Engineer: The target is XkdN-like protein.

Target sequence: MAVTDTRQSAVLHALLSIDSKPQRDIPMKRLGVDFQIQALDGKTINRIQEQCTHYTGKGPKREKVLDEEQFGALVIQKACLIPDWTAKELIEKYGTPTEAILGLLLAGEIAKLSTEILEISGFDSDDEEIKN

Starting minibinder: GELERARRRALGRAREVLRRYRRRYDLEEPPRLVRLVSVQRDPDEVTLTFLARARFRDDDGEPFSAPRLVFVFVPRER

Modelled complex:
Amino acid sequence: MAVTDTRQSAVLHALLSIDSKPQRDIPMKRLGVDFQIQALDGKTINRIQEQCTHYTGKGPKREKVLDEEQFGALVIQKACLIPDWTAKELIEKYGTPTEAILGLLLAGEIAKLSTEILEISGFDSDDEEIKN
Amino acid sequence: GELERARRRALGRAREVLRRYRRRYDLEEPPRLVRLVSVQRDPDEVTLTFLARARFRDDDGEPFSAPRLVFVFVPRER
């Protein structure tokens, strides 16, 4: 019998046993409540990016442009476990989850949430690799 | 090669995006590029994603750092 790669098996078992992403409670001082967020994986971020891009101009030199406002709102929508921005009460009042987010949260609150979400999603290093 | 040229173009475009971001939000300094975090290759384009950090001030005037993702789309050469 060939020697089984015990490390390969242990790594696979660990990967297949993981069923949740990092989560964090975020105090929202103005609102007097805590939000709960979860990390976003790369597949989800890529999907959000694709939903928020569009072409500007015409012809072969048109460029893809990201709608930054929608991107930030969708990141919050997808990462929040609490509140659930797709809740019926919010949709009935605001139409869409992103309209609720953009209408209810202050710009600084959106920036705070976006920061926390990206940091727990693995974008937490300040080590500089690119000369600026 | 093609990839190295694409990466160099993407860095230039990413810095241009961040300079516009600085002006739009009247930041004291341009956001800092940190690293390339992904490269997605499709038949007709390459999408390069960079992590950057922007420095804002809160309502109390205290600085805070916020990560930003910068997406750059580079057409394939041919």

Analyst: All structures and binding effects here are computed rather than measured, and may be mistaken.

Engineer: Binder Arg32, on the first strand, forms a salt bridge with target Asp126 and touches Glu128. What does R32G do?

Analyst: It is predicted to weaken binding greatly. No reliable pose emerges. Glycine probably costs both the charge pairing and some strand rigidity.

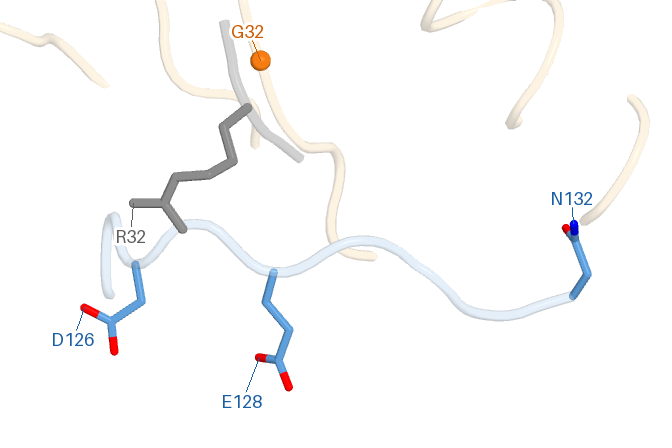
R32G near target Asp126, Glu128 and Asn132, with the old side chain gray, the new one orange and target residues blue. In every panel, a dashed line is a polar contact in that particular model; the text follows the consensus of the predictions, so the two can differ.

Engineer: What about L33A with L51F? Binder Leu33 contacts target Ile130 and Asn132, while binder Leu51 rests against target Phe123.

Analyst: The pair badly underperforms in silico, leaving the binder's placement uncertain. Lost packing or crowding could be responsible.

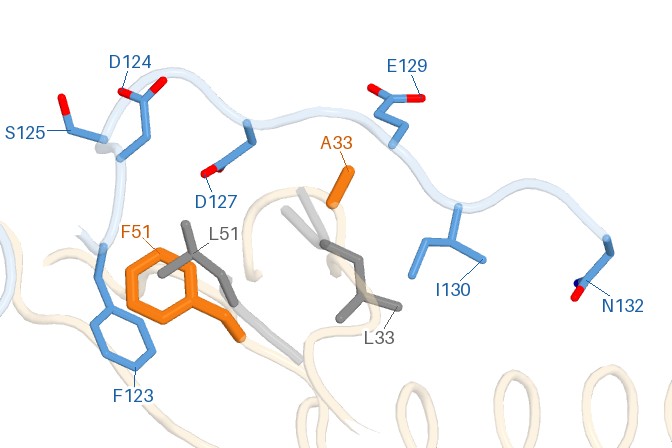
L51F and L33A near target Phe123, Ile130 and Asn132.

Engineer: Next come V37N, F71V and F73W. On the target, the valine touches Phe123, the first phenylalanine Gln49, Leu66 and Phe71, and the second Gln49, Thr53 and Lys64.

Analyst: The predicted effect is positive, and this becomes the parent sequence. Binder Asn37 makes only glancing contacts, and Val71 meets target Gln49 and Lys64. The tryptophan lies against target Tyr55 and Arg62 through Lys64, hydrogen-bonding to the Arg62 backbone. Its broad ring may help, but no edit is isolated.

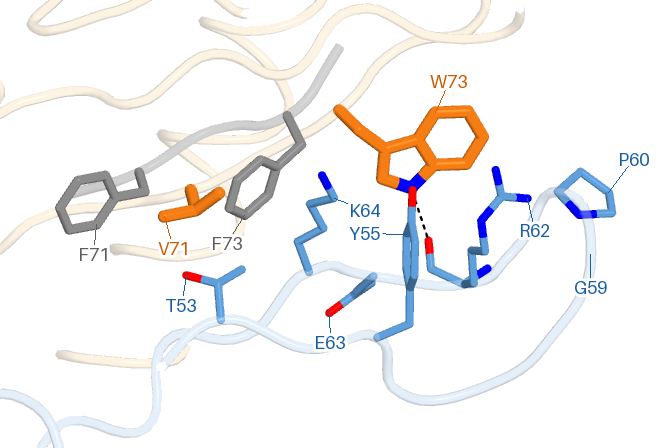
F73W and F71V near target Tyr55, Arg62 and Lys64.

Engineer: Binder Arg68, on the third strand, pairs with target Glu68. How does R68P fare?

Analyst: The predicted effect is strongly negative, with no dependable complex. Proline removes the charge and a backbone hydrogen-bond donor, and may distort the strand beside binder Pro67.

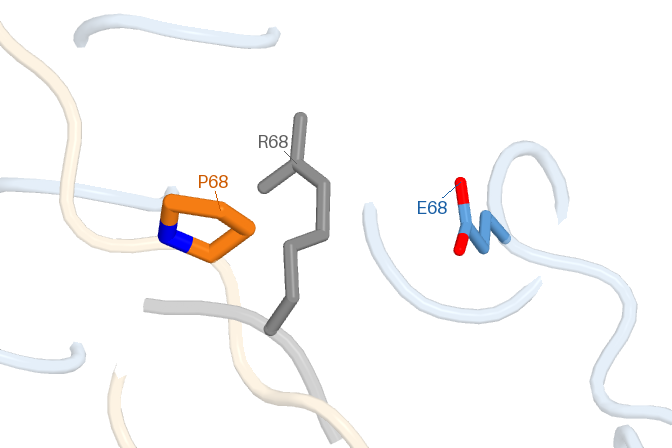
R68P near target Glu68.

Engineer: And V71R, where binder Val71 meets target Gln49 and Lys64?

Analyst: It underperforms the parent sequence in silico. Arginine hydrogen-bonds to target Thr53 but brings positive charge near Lys64, and repulsion may outweigh the gain.

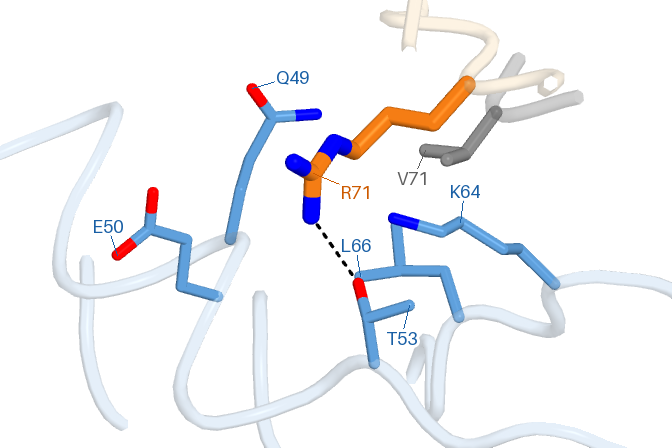
V71R near target Gln49, Thr53 and Lys64.

Engineer: P67L replaces a third-strand proline that touches target Thr115, Leu118 and Phe123. What happens?

Analyst: It is predicted to strengthen binding and is kept. Leucine still lies against target Thr115 and Leu118, and its backbone now hydrogen-bonds to Thr115. The likely advantage is the backbone NH that proline lacks.

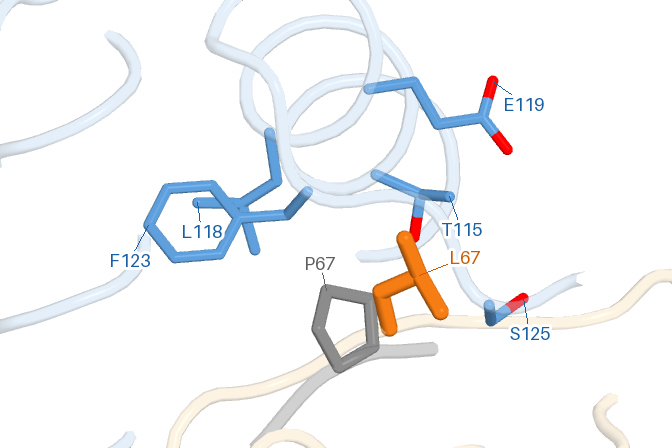
P67L near target Thr115, Leu118 and Phe123.

Engineer: Nearby, binder Leu69 sits against target Phe71 and Phe123. What about L69N?

Analyst: Binding is predicted to weaken sharply, and no clear pose remains. A polar amide probably suits those aromatic rings poorly.

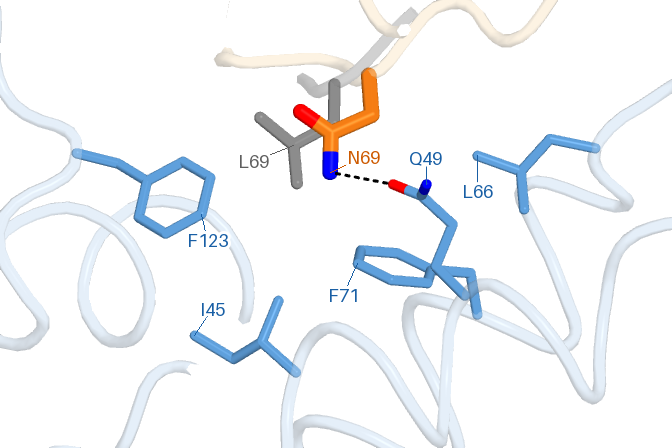
L69N near target Phe71 and Phe123.

Engineer: This step combines R53M, S65T and L69V. On the target, the arginine bonds to Glu128 and the Ser125 backbone, the serine grazes Thr115, and the leucine meets Phe71 and Phe123.

Analyst: Together they underperform in silico. Methionine touches target Ser125 without either polar bond, threonine changes little, and valine trades target Phe123 for Leu118. Either loss could matter.

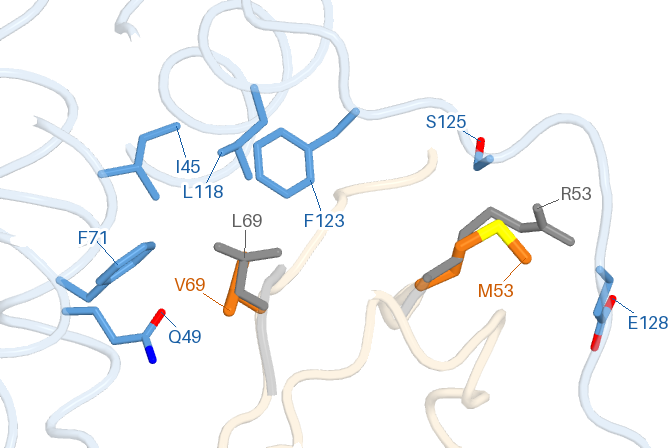
L69V and R53M near target Phe71, Leu118, Phe123 and Ser125.

Engineer: What does R68P do now that the parent sequence carries Leu67? The arginine still pairs with target Glu68.

Analyst: The predicted effect is negative, though milder than before. Proline makes no lasting target contact. The lost salt bridge plausibly hurts both times, while avoiding consecutive prolines may soften the cost.

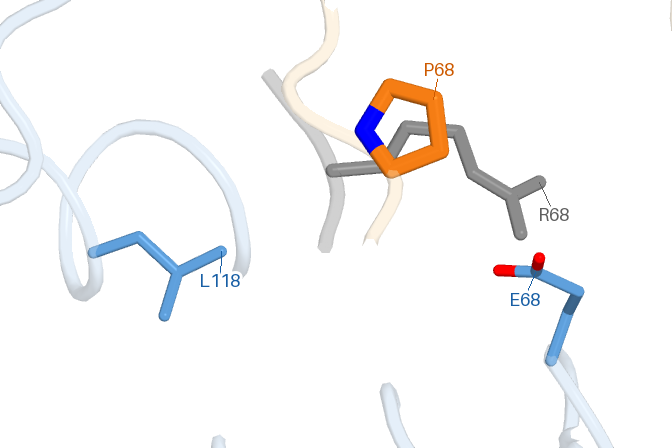
R68P near target Glu68 and Leu118.

Engineer: Consider L33V with R35L, on the first strand. The original leucine touches target Ile130; the arginine touches target Glu129 and hydrogen-bonds to the Asp124 backbone.

Analyst: These are predicted to weaken binding substantially. Without a trustworthy pose the cause is unclear, though a leucine side chain cannot replace arginine's hydrogen bond.

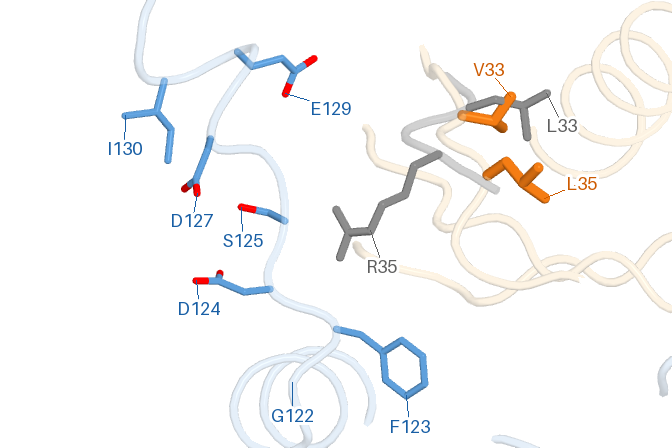
R35L and L33V near target Asp124, Glu129 and Ile130.

Engineer: What about R35E, F50A and D58W? Besides that same arginine, they replace a phenylalanine against target Ile130 and an aspartate paired with target Lys112.

Analyst: The trio underperforms by a wide margin in silico and finds no convincing placement. Added negative charge beside the target's acidic tail, lost packing and a broken salt bridge are all possible causes.

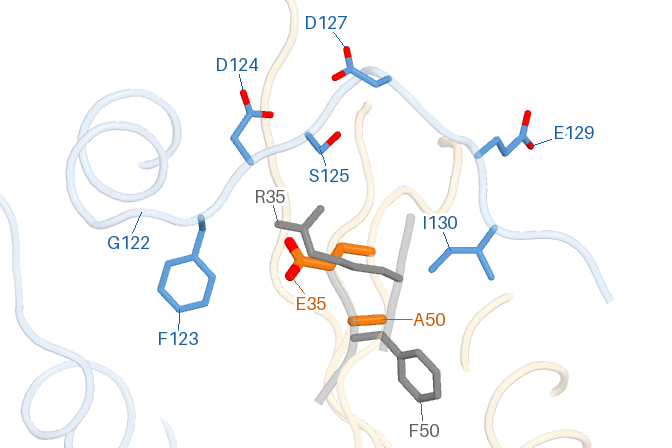
R35E and F50A near target Asp124, Glu129 and Ile130.

Engineer: Next are R15H, L51Y and W73M. The helix arginine brushes the target's tail end, the leucine meets target Phe123 and Ser125, and the tryptophan meets target Thr53, Lys64 and Val65.

Analyst: Predicted binding is essentially unchanged, so the parent sequence stays. Histidine has no stable contact, tyrosine keeps target Phe123, and methionine reaches target Tyr55, Arg62 and Lys64. These positions may be tolerant, or the effects may cancel.

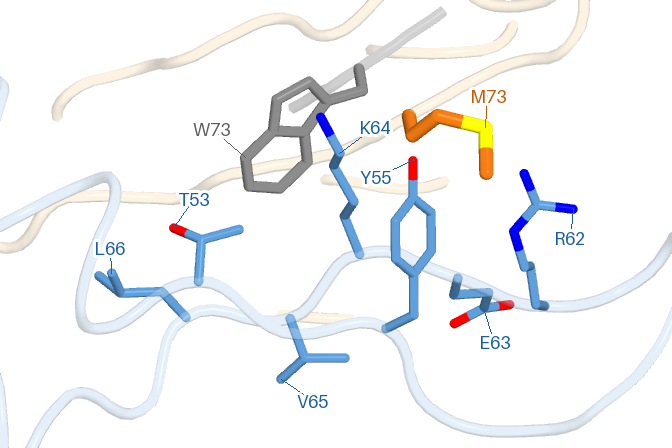
W73M near target Tyr55, Arg62 and Lys64.

Engineer: Binder Phe56, on the second strand, touches target Ala111. How does F56M do?

Analyst: It outperforms in silico and carries forward. Methionine touches the same alanine, while binder Arg53 loses its bonds to target Ser125 and Glu128. The contacts don't explain the gain; perhaps a flexible chain fits more easily.

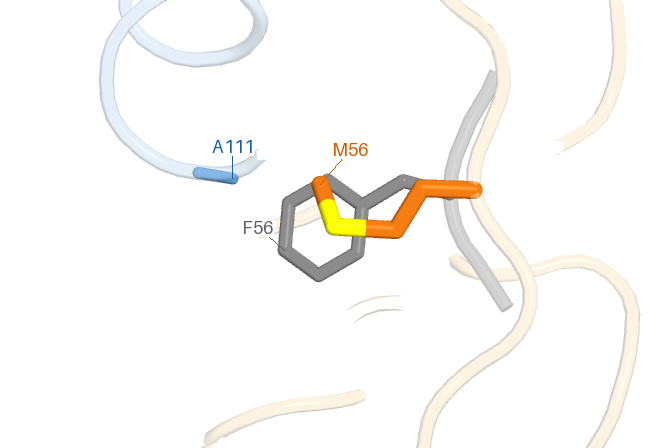
F56M near target Ala111.

Engineer: And V71I? Binder Val71 currently contacts target Gln49.

Analyst: It is predicted to weaken binding. Isoleucine additionally reaches target Leu66, while binder Asp60 loses its packing against target Lys29. The local contacts offer no clear reason.

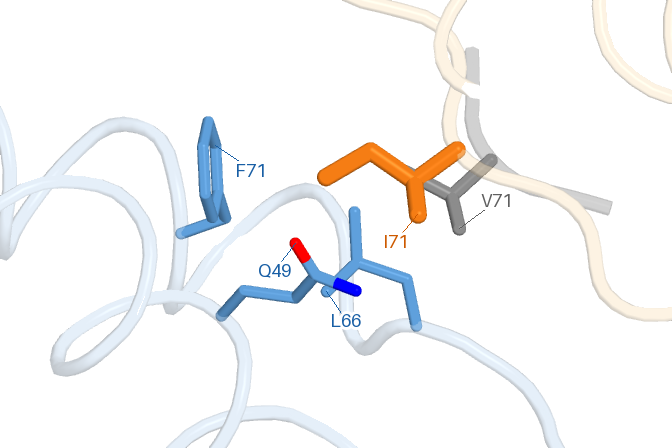
V71I near target Gln49, Leu66 and Phe71.

Engineer: Take R35N, L36H and L51M. Binder Arg35 engages target Asp124 and Glu129, binder Leu36 skims target Ile130, and binder Leu51 meets target Phe123.

Analyst: The predicted effect is large and negative. The binder shifts, with histidine and methionine against target Phe123 and the histidine's backbone bonded to target Asn46. Asparagine holds nothing steadily, and the helix loses contacts with target Ile130 and Lys131, suggesting a looser hold on the tail.

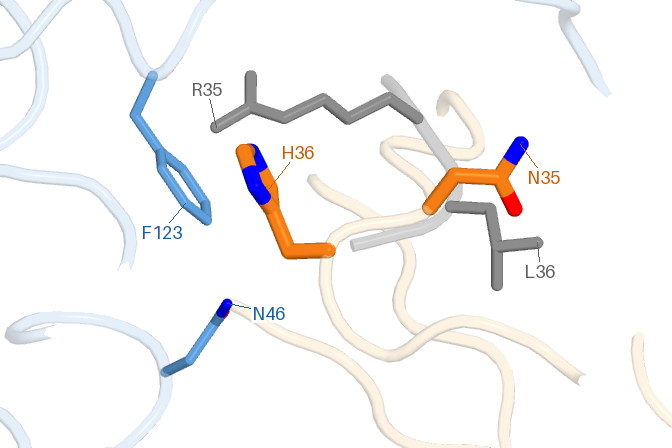
R35N and L36H near target Asn46 and Phe123, with the old binder laid onto the new pose.

Engineer: What of F50L with D59N? Binder Phe50 lies against target Ile130, and Asp59, in a binder loop, sits near the like-charged target Glu109.

Analyst: The pair underperforms in silico. Asparagine removes that repulsion, but leucine only grazes target Ile130. The lost packing may outweigh any relief.

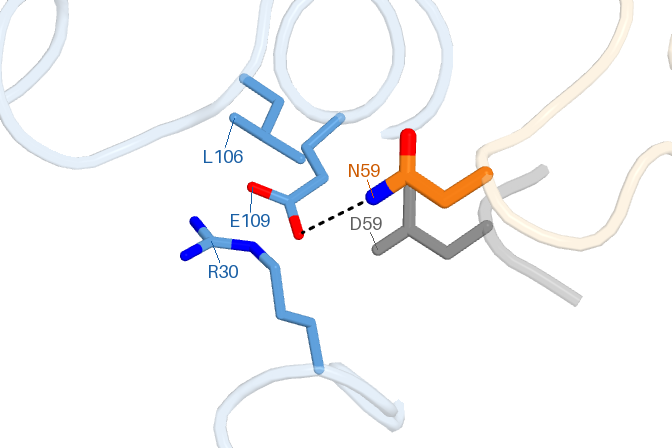
D59N near target Arg30, Leu106 and Glu109.

Engineer: How about V34T with V71F? Binder Val34 pairs its backbone with target Glu129 and Ile130, and binder Val71 touches target Gln49.

Analyst: This step is predicted to strengthen binding, and both edits are kept. Threonine hydrogen-bonds to target Ser125 and touches Asp127, while the restored phenylalanine spans target Gln49, Leu66 and Phe71. The hydroxyl, the ring or both may contribute.

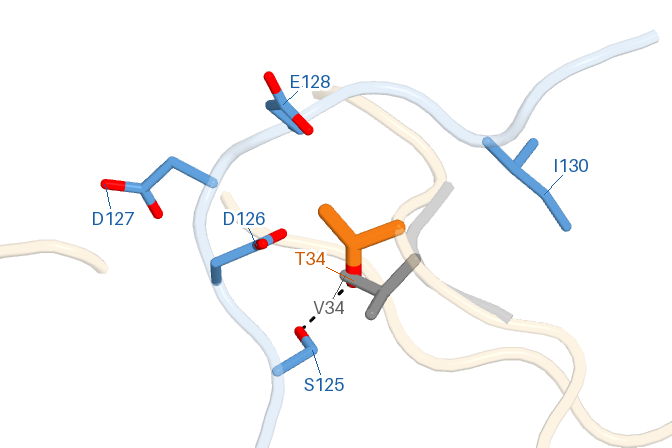
V34T near target Ser125, Asp127 and Ile130.

Engineer: And F64V with L67Y? Binder Phe64 covers target Ala111 and Lys112; binder Leu67 meets target Thr115, Leu118 and Phe123.

Analyst: They heavily underperform in silico. Valine loses steady contact. Tyrosine keeps the backbone bond to target Thr115 but exchanges Leu118 and Phe123 for Ser125. Reduced hydrophobic packing is the likely cost.

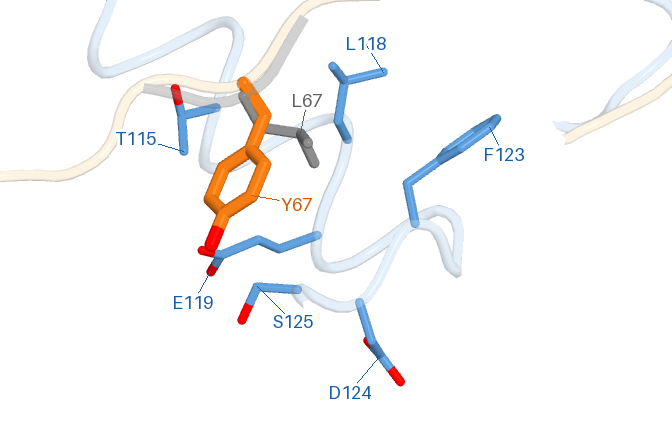
L67Y near target Thr115, Leu118, Phe123 and Ser125.

Engineer: Which design comes out best overall?

Analyst: The one carrying V34T, V37N, F56M, P67L and F73W, with binder position 71 back to phenylalanine. It far outperforms the start in silico.

Best sequence: GELERARRRALGRAREVLRRYRRRYDLEEPPRLTRLNSVQRDPDEVTLTFLARARMRDDDGEPFSALRLVFVWVPRER

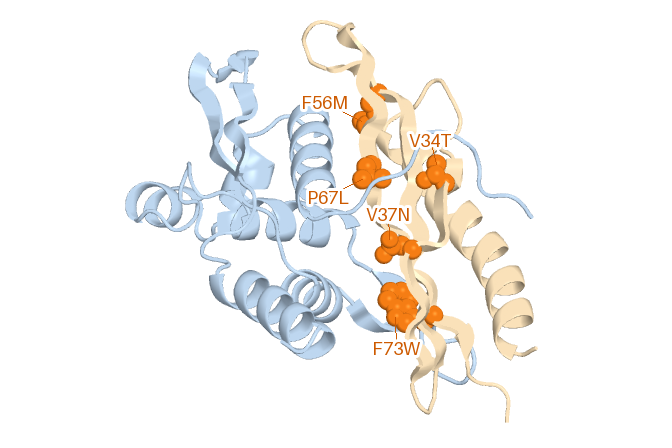
The final complex, with the target pale blue, the binder pale orange and side chains that differ from the start as orange spheres.

Engineer: What does this target want from a binder?

Analyst: The predictions favor a hydrophobic center, with binder Leu51, Leu67 and Leu69 around target Phe123, and a backbone at binder position 67 free to bond to target Thr115. Binder Met56 and Phe64 cover target Ala111, and aromatic rings at binder positions 71 and 73 lie by target Gln49, though their separate contributions are unresolved.

Along the target's acidic tail, they favor binder Arg32, Arg35 and Arg53, a hydroxyl at position 34, and Phe50 against target Ile130, with most of that evidence coming from combined edits. Elsewhere, binder Arg68 complements target Glu68.

On the binder, they disfavor glycine at 32, proline at 68, a polar amide at 69, arginine or isoleucine at 71, and combinations that replace Arg35 or shrink Phe50 or Phe64.